# Side-chain swaps in a minibinder against a Mailhella protein

The target is a pyridoxamine 5'-phosphate oxidase family protein from Mailhella.

Target sequence: MRRKDRECNAPAFFTGLLEQAEVLTLAFQTEEAPYVVPVNFVLLEGALYFHCAKEGRKLDCLKRSPGIGFSVHEVLAIDREKATTLYKSLCGTGKAACVVDMEEKSRALAALAEKYRSRCTLPIPPKVLESTEVVKISILSLSGKSNPPQADAQA

Starting binder: GYPMKDIKLRNLLIDGKVLFLYAKVGGEQIAYVKVRKRENETFDAWYNRAKNELMKVMRSRGLIQ

Structure prediction before any mutation:
């Protein structure tokens, strides 16, 4: 049975968590069990982006089906007196596709570098653009949960 | 309120039908709007409509100069 008091579907909750979280857990469709893998990601221009090698299981899964599930969470504390965990989380669905537009790819790589404070040359060098895939997740649905419950502060 | 040059706009798109547009200052979200796409509306028209609504919200709350 769901804890309805912990549901939080306010847009500010979604964007706050997506901007702060460092790890996006992906669930790819396969013919067998789902393939689940954590990635670094960035919210940019309304969508989620991650990068990966040009060959690998993530891209093999996407060739079969673009449908993807994903989740982020943040553990705030463990309340041992109440035997509960304080947290923020969201789950979502989306469609994933490799970014083919080189300007979009460059913006995504730059945004990823900025979020994770990675050293990178700007503009992104052509060799980096050629050796890395960038995947865009267009979001179809989001649902959130928080303990303690969060009120929507913006009416 | 904040000067406009300090305000950054970001967005979140859901199902190609819901645009969440929010304003940030120094990494903090200060306001947002949630705007559904109208039939036959281009993305640019939709975005500008959301931006106008967000500006009204920020003005009414004294968040912008």

Every structure and outcome here is computed, and none has been measured in an experiment.

## The second strand and the target helix

What does F20H do on the binder's second strand, where Phe20 rests against the target's helical residue Pro11?

Prediction: Computed binding goes down sharply, and the starting design remains the incumbent, the best so far. The variant has no reliable placement on the target. A polar imidazole may be a poor partner for proline's hydrocarbon ring.

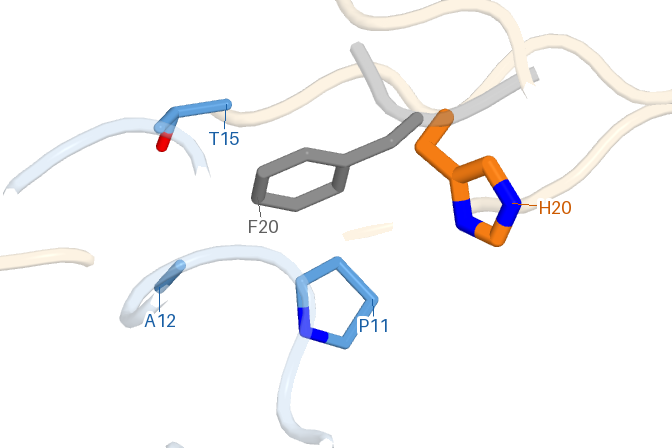
F20H, with the old side chain in gray, the new one in orange, and target Pro11, Ala12 and Thr15 in blue. Here and below, any dashes link polar atoms that lie close in one sampled model; only those that persist from model to model count as bonds in the text.

What if the same Phe20, lying on target Pro11, becomes leucine through F20L?

Prediction: This swap is predicted to strengthen binding and joins the incumbent. Leu20 still touches Pro11, so a smaller, aliphatic side chain may simply fit that surface better.

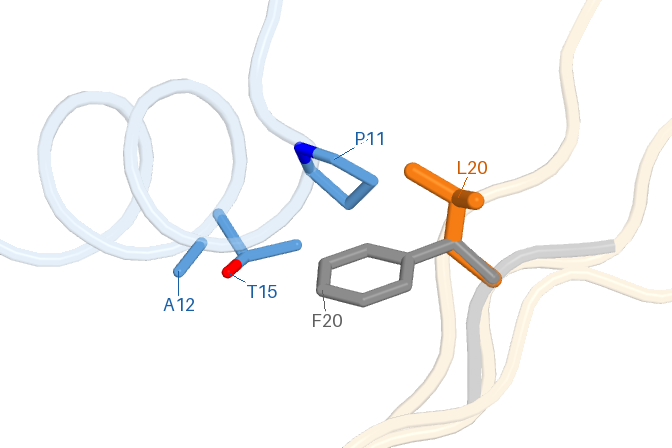
F20L beside target Pro11, Ala12 and Thr15.

Binder Tyr22 lies against target Thr15 and Glu19 and hydrogen-bonds to the latter. How does Y22M fare?

Prediction: The variant is expected to be a much weaker binder, so Tyr22 stays. No dependable bound arrangement emerges. Methionine lacks both the flat ring and the hydroxyl, and either loss could matter.

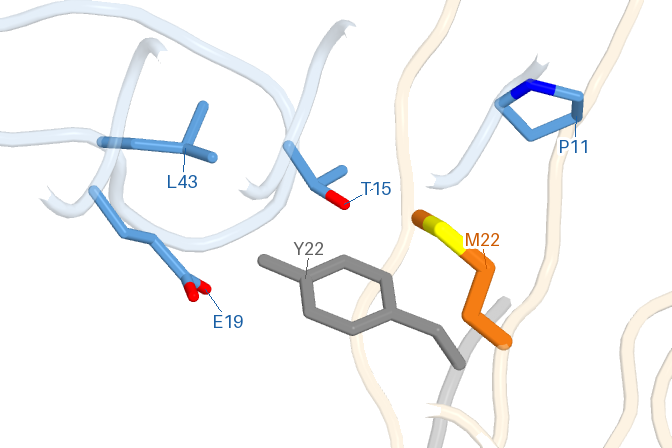
Y22M with target Pro11, Thr15, Glu19 and Leu43.

## The first strand and its neighbors

On the binder's first strand, Ile14 meets Leu142 of a target strand. What follows from I14L?

Prediction: The swap is predicted to diminish binding greatly and is dropped. The modelled complex is too uncertain to supply new contacts. Since the two residues are isomers, branching close to the backbone may matter for fit or for strand stability.

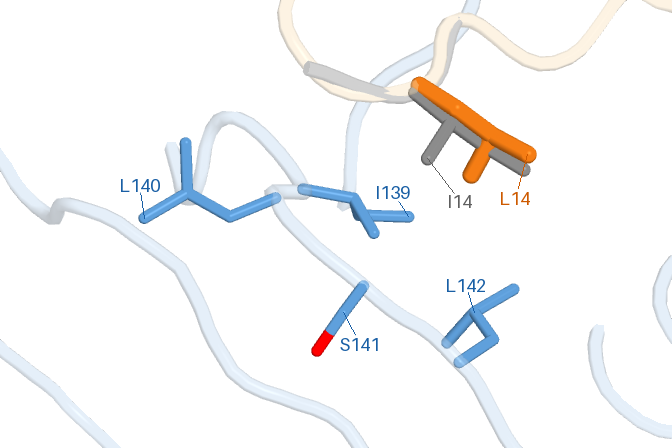
I14L alongside target Ile139, Leu140, Ser141 and Leu142.

Binder Asn11 hydrogen-bonds to the backbone of target loop residue Gly46 through both its main chain and its side chain. What does N11Y bring?

Prediction: Computed binding goes up, making F20L/N11Y the incumbent. Tyr11 keeps the main-chain bond, covers target Glu45 and Gly46, and hydrogen-bonds to the Glu45 backbone. Elsewhere, binder Leu12 reaches target Ile139, and binder Tyr32 gains hydrogen bonds to target Asp152 and Gln154. The ring probably helps by giving the loop a broader surface to lie against.

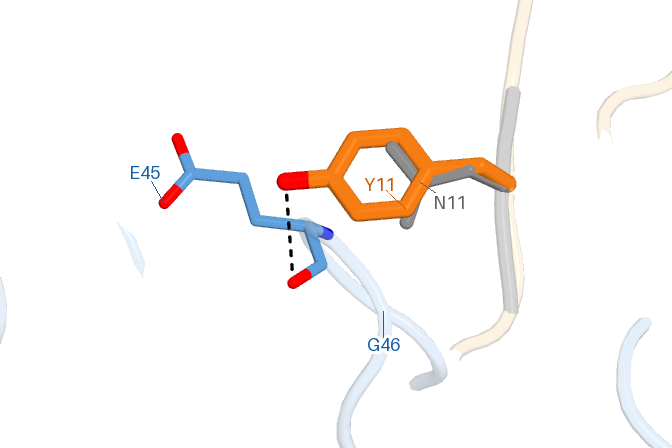
N11Y at target Glu45 and Gly46.

Binder Leu13 also pairs its backbone with target Gly46. How does L13F compare?

Prediction: Weaker binding is predicted, and leucine is retained. Phe13 keeps the backbone bond and leans on Gly46, but binder Tyr11 loses its bond to target Glu45. The two rings may compete for room.

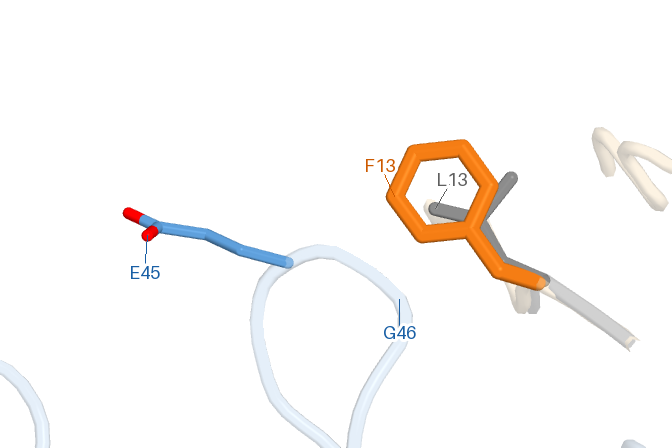
L13F near target Glu45 and Gly46.

What happens when Y11P replaces the binder tyrosine that covers and hydrogen-bonds to target Glu45 and Gly46?

Prediction: Computed binding falls steeply, so Tyr11 remains. The new proline touches both residues and keeps the Gly46 backbone bond, but loses the bond to Glu45. Binder Leu12 also leaves target Ile139, and binder Tyr32 leaves target Ala12 and Asp152. Proline's constrained backbone may distort the strand and shift distant contacts.

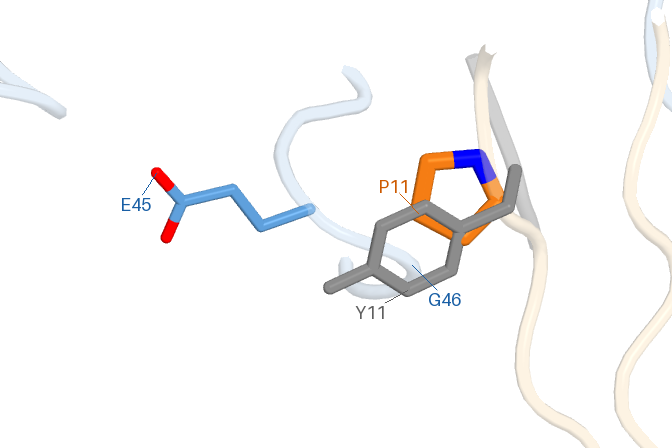
Y11P against target Glu45 and Gly46.

## The sheet face over the helix

Binder Leu20 contacts only target Pro11. What is the effect of L20W?

Prediction: This step is predicted to weaken binding and is not kept. Trp20 reaches target Pro11, Phe14 and Leu142, while binder Leu12 shifts from target Ile139 to Leu43 and binder Tyr32 loses target Ala12. Despite its extra contacts, the bulky indole may push neighboring parts out of position.

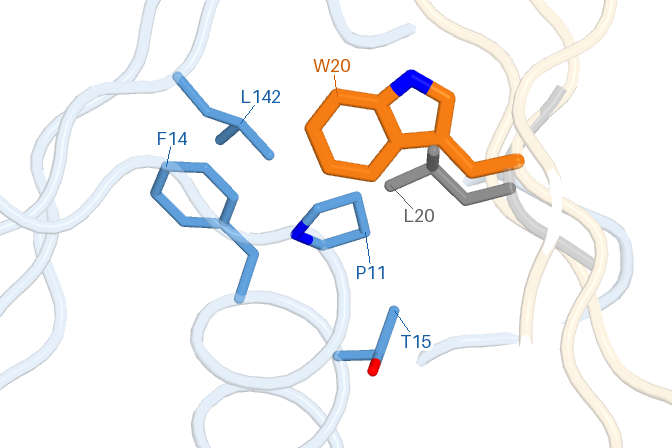
L20W among target Pro11, Phe14, Thr15 and Leu142.

Binder Leu12 extends from the first strand to target Thr15, Leu18 and Ile139. What comes of shortening it with L12V?

Prediction: Computed binding is about the same, and the incumbent stands. Val12 touches target Leu43 instead, and binder Leu20 picks up target Thr15. The rearranged packing may offset what is lost.

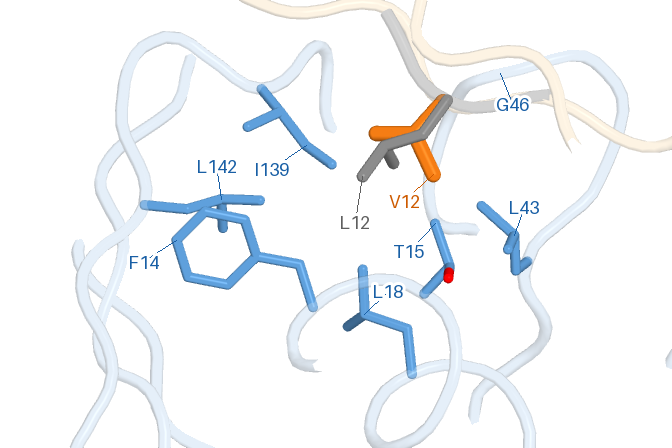
L12V with surrounding target residues, including Thr15, Leu18, Leu43 and Ile139.

On the binder's third strand, Lys34 only grazes target Pro11. What does K34M change?

Prediction: Expected binding holds roughly level, so Lys34 stays. Met34 settles against Pro11, while contact with target Thr15 passes from binder Leu12 to Leu20. The positive charge seems dispensable here.

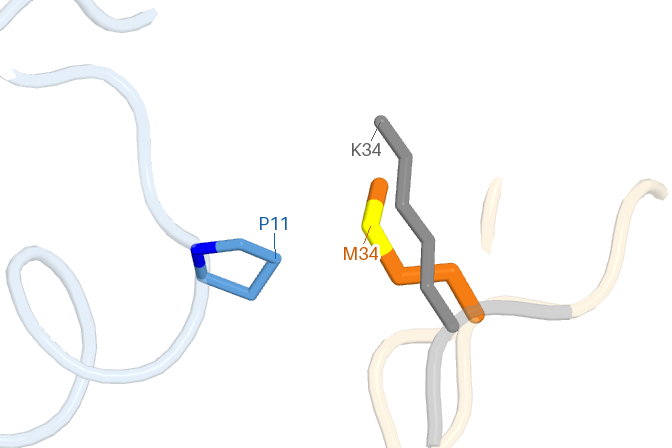
K34M next to target Pro11.

How does the contact between binder Leu20 and target Pro11 respond to L20Q?

Prediction: A far weaker binder is expected, and the swap is set aside. No trustworthy binding position is found. Glutamine is close to leucine in size, so this result, like that for histidine, suggests that the site disfavors polar groups.

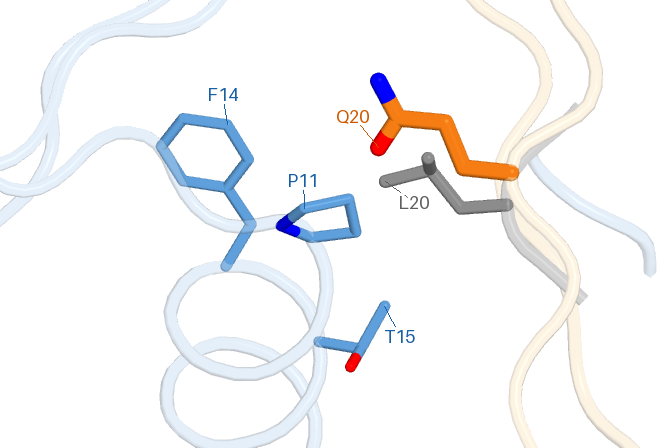
L20Q facing target Pro11, Phe14 and Thr15.

## The rim of the interface

Gln29, on the binder's third strand, touches target Ala12 and hydrogen-bonds to Thr15. Where does Q29F lead?

Prediction: Computed binding hardly moves, and Gln29 is kept. Phe29 gives up the hydrogen bond and lies on target Pro11 and Ala12. Binder Leu12 trades target Ile139 for Leu43, and binder Tyr32 loses target Ala12 and Asp152. New nonpolar contact may balance these losses.

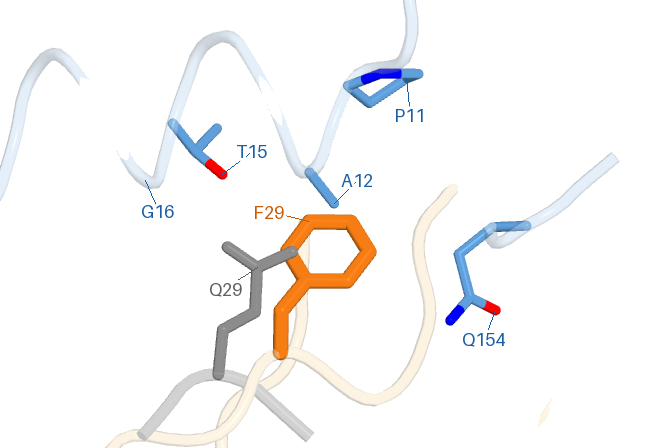
Q29F with target Pro11, Ala12, Thr15, Gly16 and Gln154.

Arg10, on the binder's first strand, just brushes target Glu19. What does R10F do?

Prediction: The swap is predicted to diminish binding, leaving Arg10 in place. Phe10 makes no lasting contact with the target. The contacts explain little, though arginine may attract the glutamate from a distance.

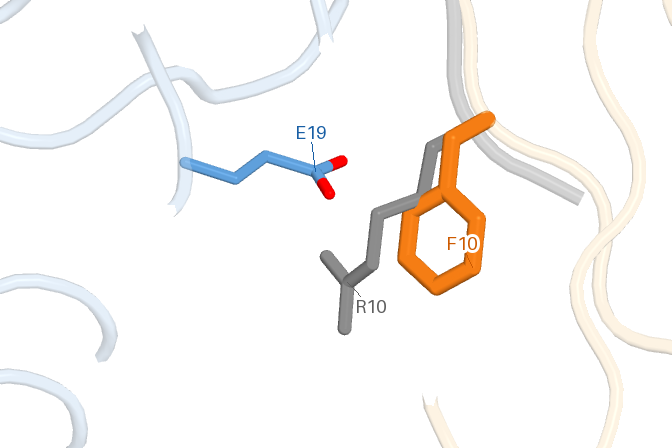
R10F near target Glu19.

What if K34A trims binder Lys34, with its faint touch on target Pro11?

Prediction: Computed binding goes down, and the incumbent is unchanged. Ala34 has no stable target contact, and binder Tyr32 loses its hydrogen bonds to target Asp152 and Gln154. Since methionine is tolerated, length probably counts for more than charge.

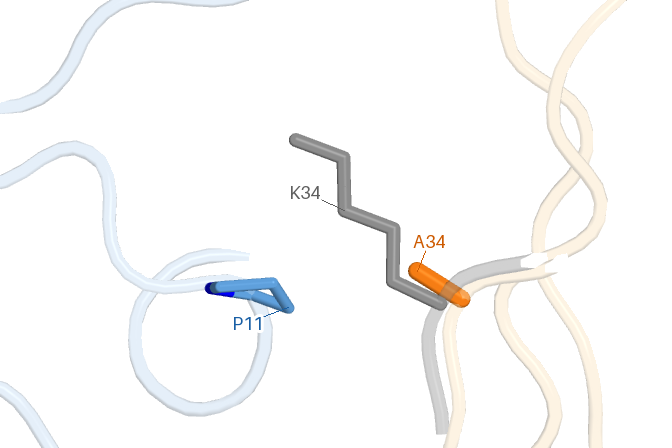
K34A opposite target Pro11.

## Along the helix from Glu19 to Pro11

Binder Tyr22 spans target Thr15 and Glu19, with a hydrogen bond to the glutamate. How does Y22I perform?

Prediction: It is predicted to weaken binding severely and is discarded. Ile22 touches target Pro11 instead, and binder Lys24 gains a hydrogen bond to Thr15. Binder Tyr11 loses its backbone bond to target Gly46, while binder Leu12 moves from target Leu18 and Ile139 to Phe14 and Leu43. Together with Y22M, this suggests that hydrophobicity alone cannot replace tyrosine's ring and hydroxyl.

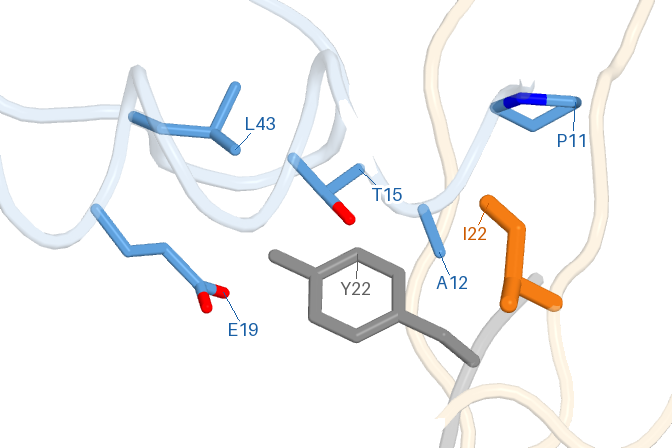
Y22I with target Pro11, Ala12, Thr15, Glu19 and Leu43.

Binder Leu20 sits on target Pro11. What results from moving its branch point with L20I?

Prediction: This step is predicted to boost binding and becomes the incumbent. Ile20 stays on Pro11, now joined by binder Lys34, although binder Leu12 loses target Ile139 and binder Tyr32 loses its bond to target Asp152. These contacts do not clearly explain the gain. Isoleucine's preference for strands may steady a compact nonpolar patch.

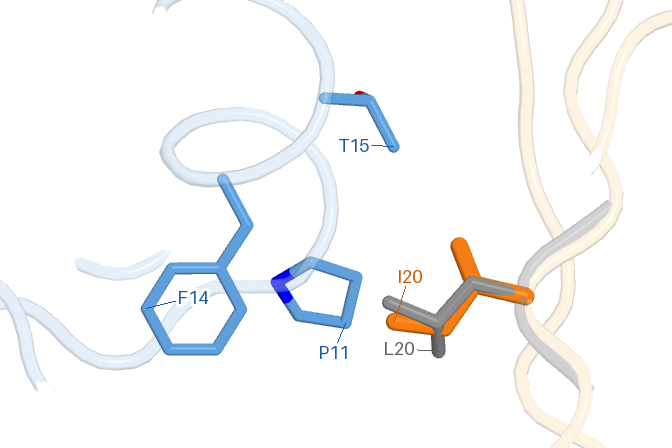
L20I beside target Pro11, Phe14 and Thr15.

Tyr32, on the binder's third strand, covers target Pro11 and Ala12. What happens when Y32F removes its hydroxyl?

Prediction: Computed binding is essentially unchanged, so Tyr32 remains. Phe32 touches the same two residues, suggesting that the ring does the work in this design.

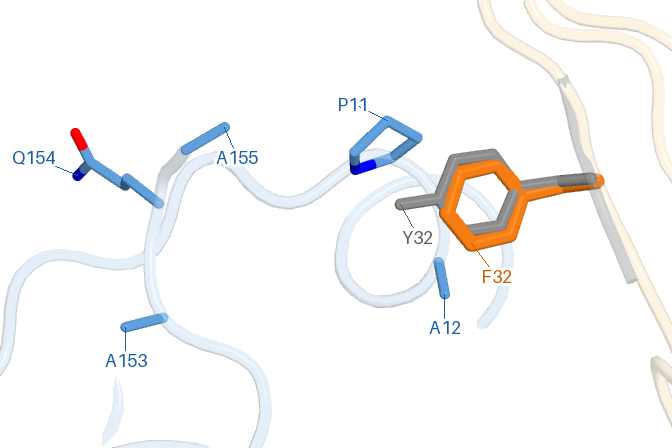
Y32F with target Pro11, Ala12, Ala153, Gln154 and Ala155.

## The whole interface

The best design overall carries N11Y/F20I and is expected to be a much stronger binder than the start.

Final binder: GYPMKDIKLRYLLIDGKVLILYAKVGGEQIAYVKVRKRENETFDAWYNRAKNELMKVMRSRGLIQ

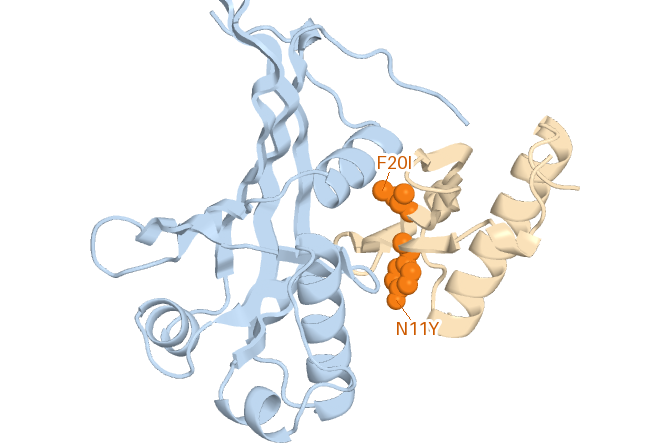
The final complex, with the target in pale blue, the binder in pale orange, and side chains that differ from the start as orange spheres.

The predictions favor a binder that hydrogen-bonds to the target's backbone and lays its sheet against the helix. In the confidently modelled final interface, binder Tyr11 and Leu13 pair with target Gly46, and binder Asp15 pairs with target Ile139. Along this edge, the preferred side chains are tyrosine at 11, leucine at 13 and isoleucine at 14, the last against target Ile139 and Leu142.

Facing the helix, binder position 20 does best with a medium-sized aliphatic residue on target Pro11, isoleucine ahead of leucine. Position 22 favors tyrosine against target Thr15 and Glu19. Binder Lys24 adds a salt bridge to Glu19, though no swap tests it. Position 34 seems to need a long side chain, and arginine outdoes phenylalanine at 10. There is more freedom at 12, 29 and 32, where the swaps tried make little difference.

The predictions argue against polar or very bulky residues at 20, methionine or isoleucine at 22, proline at 11, phenylalanine at 13, alanine at 34, and even the seemingly mild change to leucine at 14.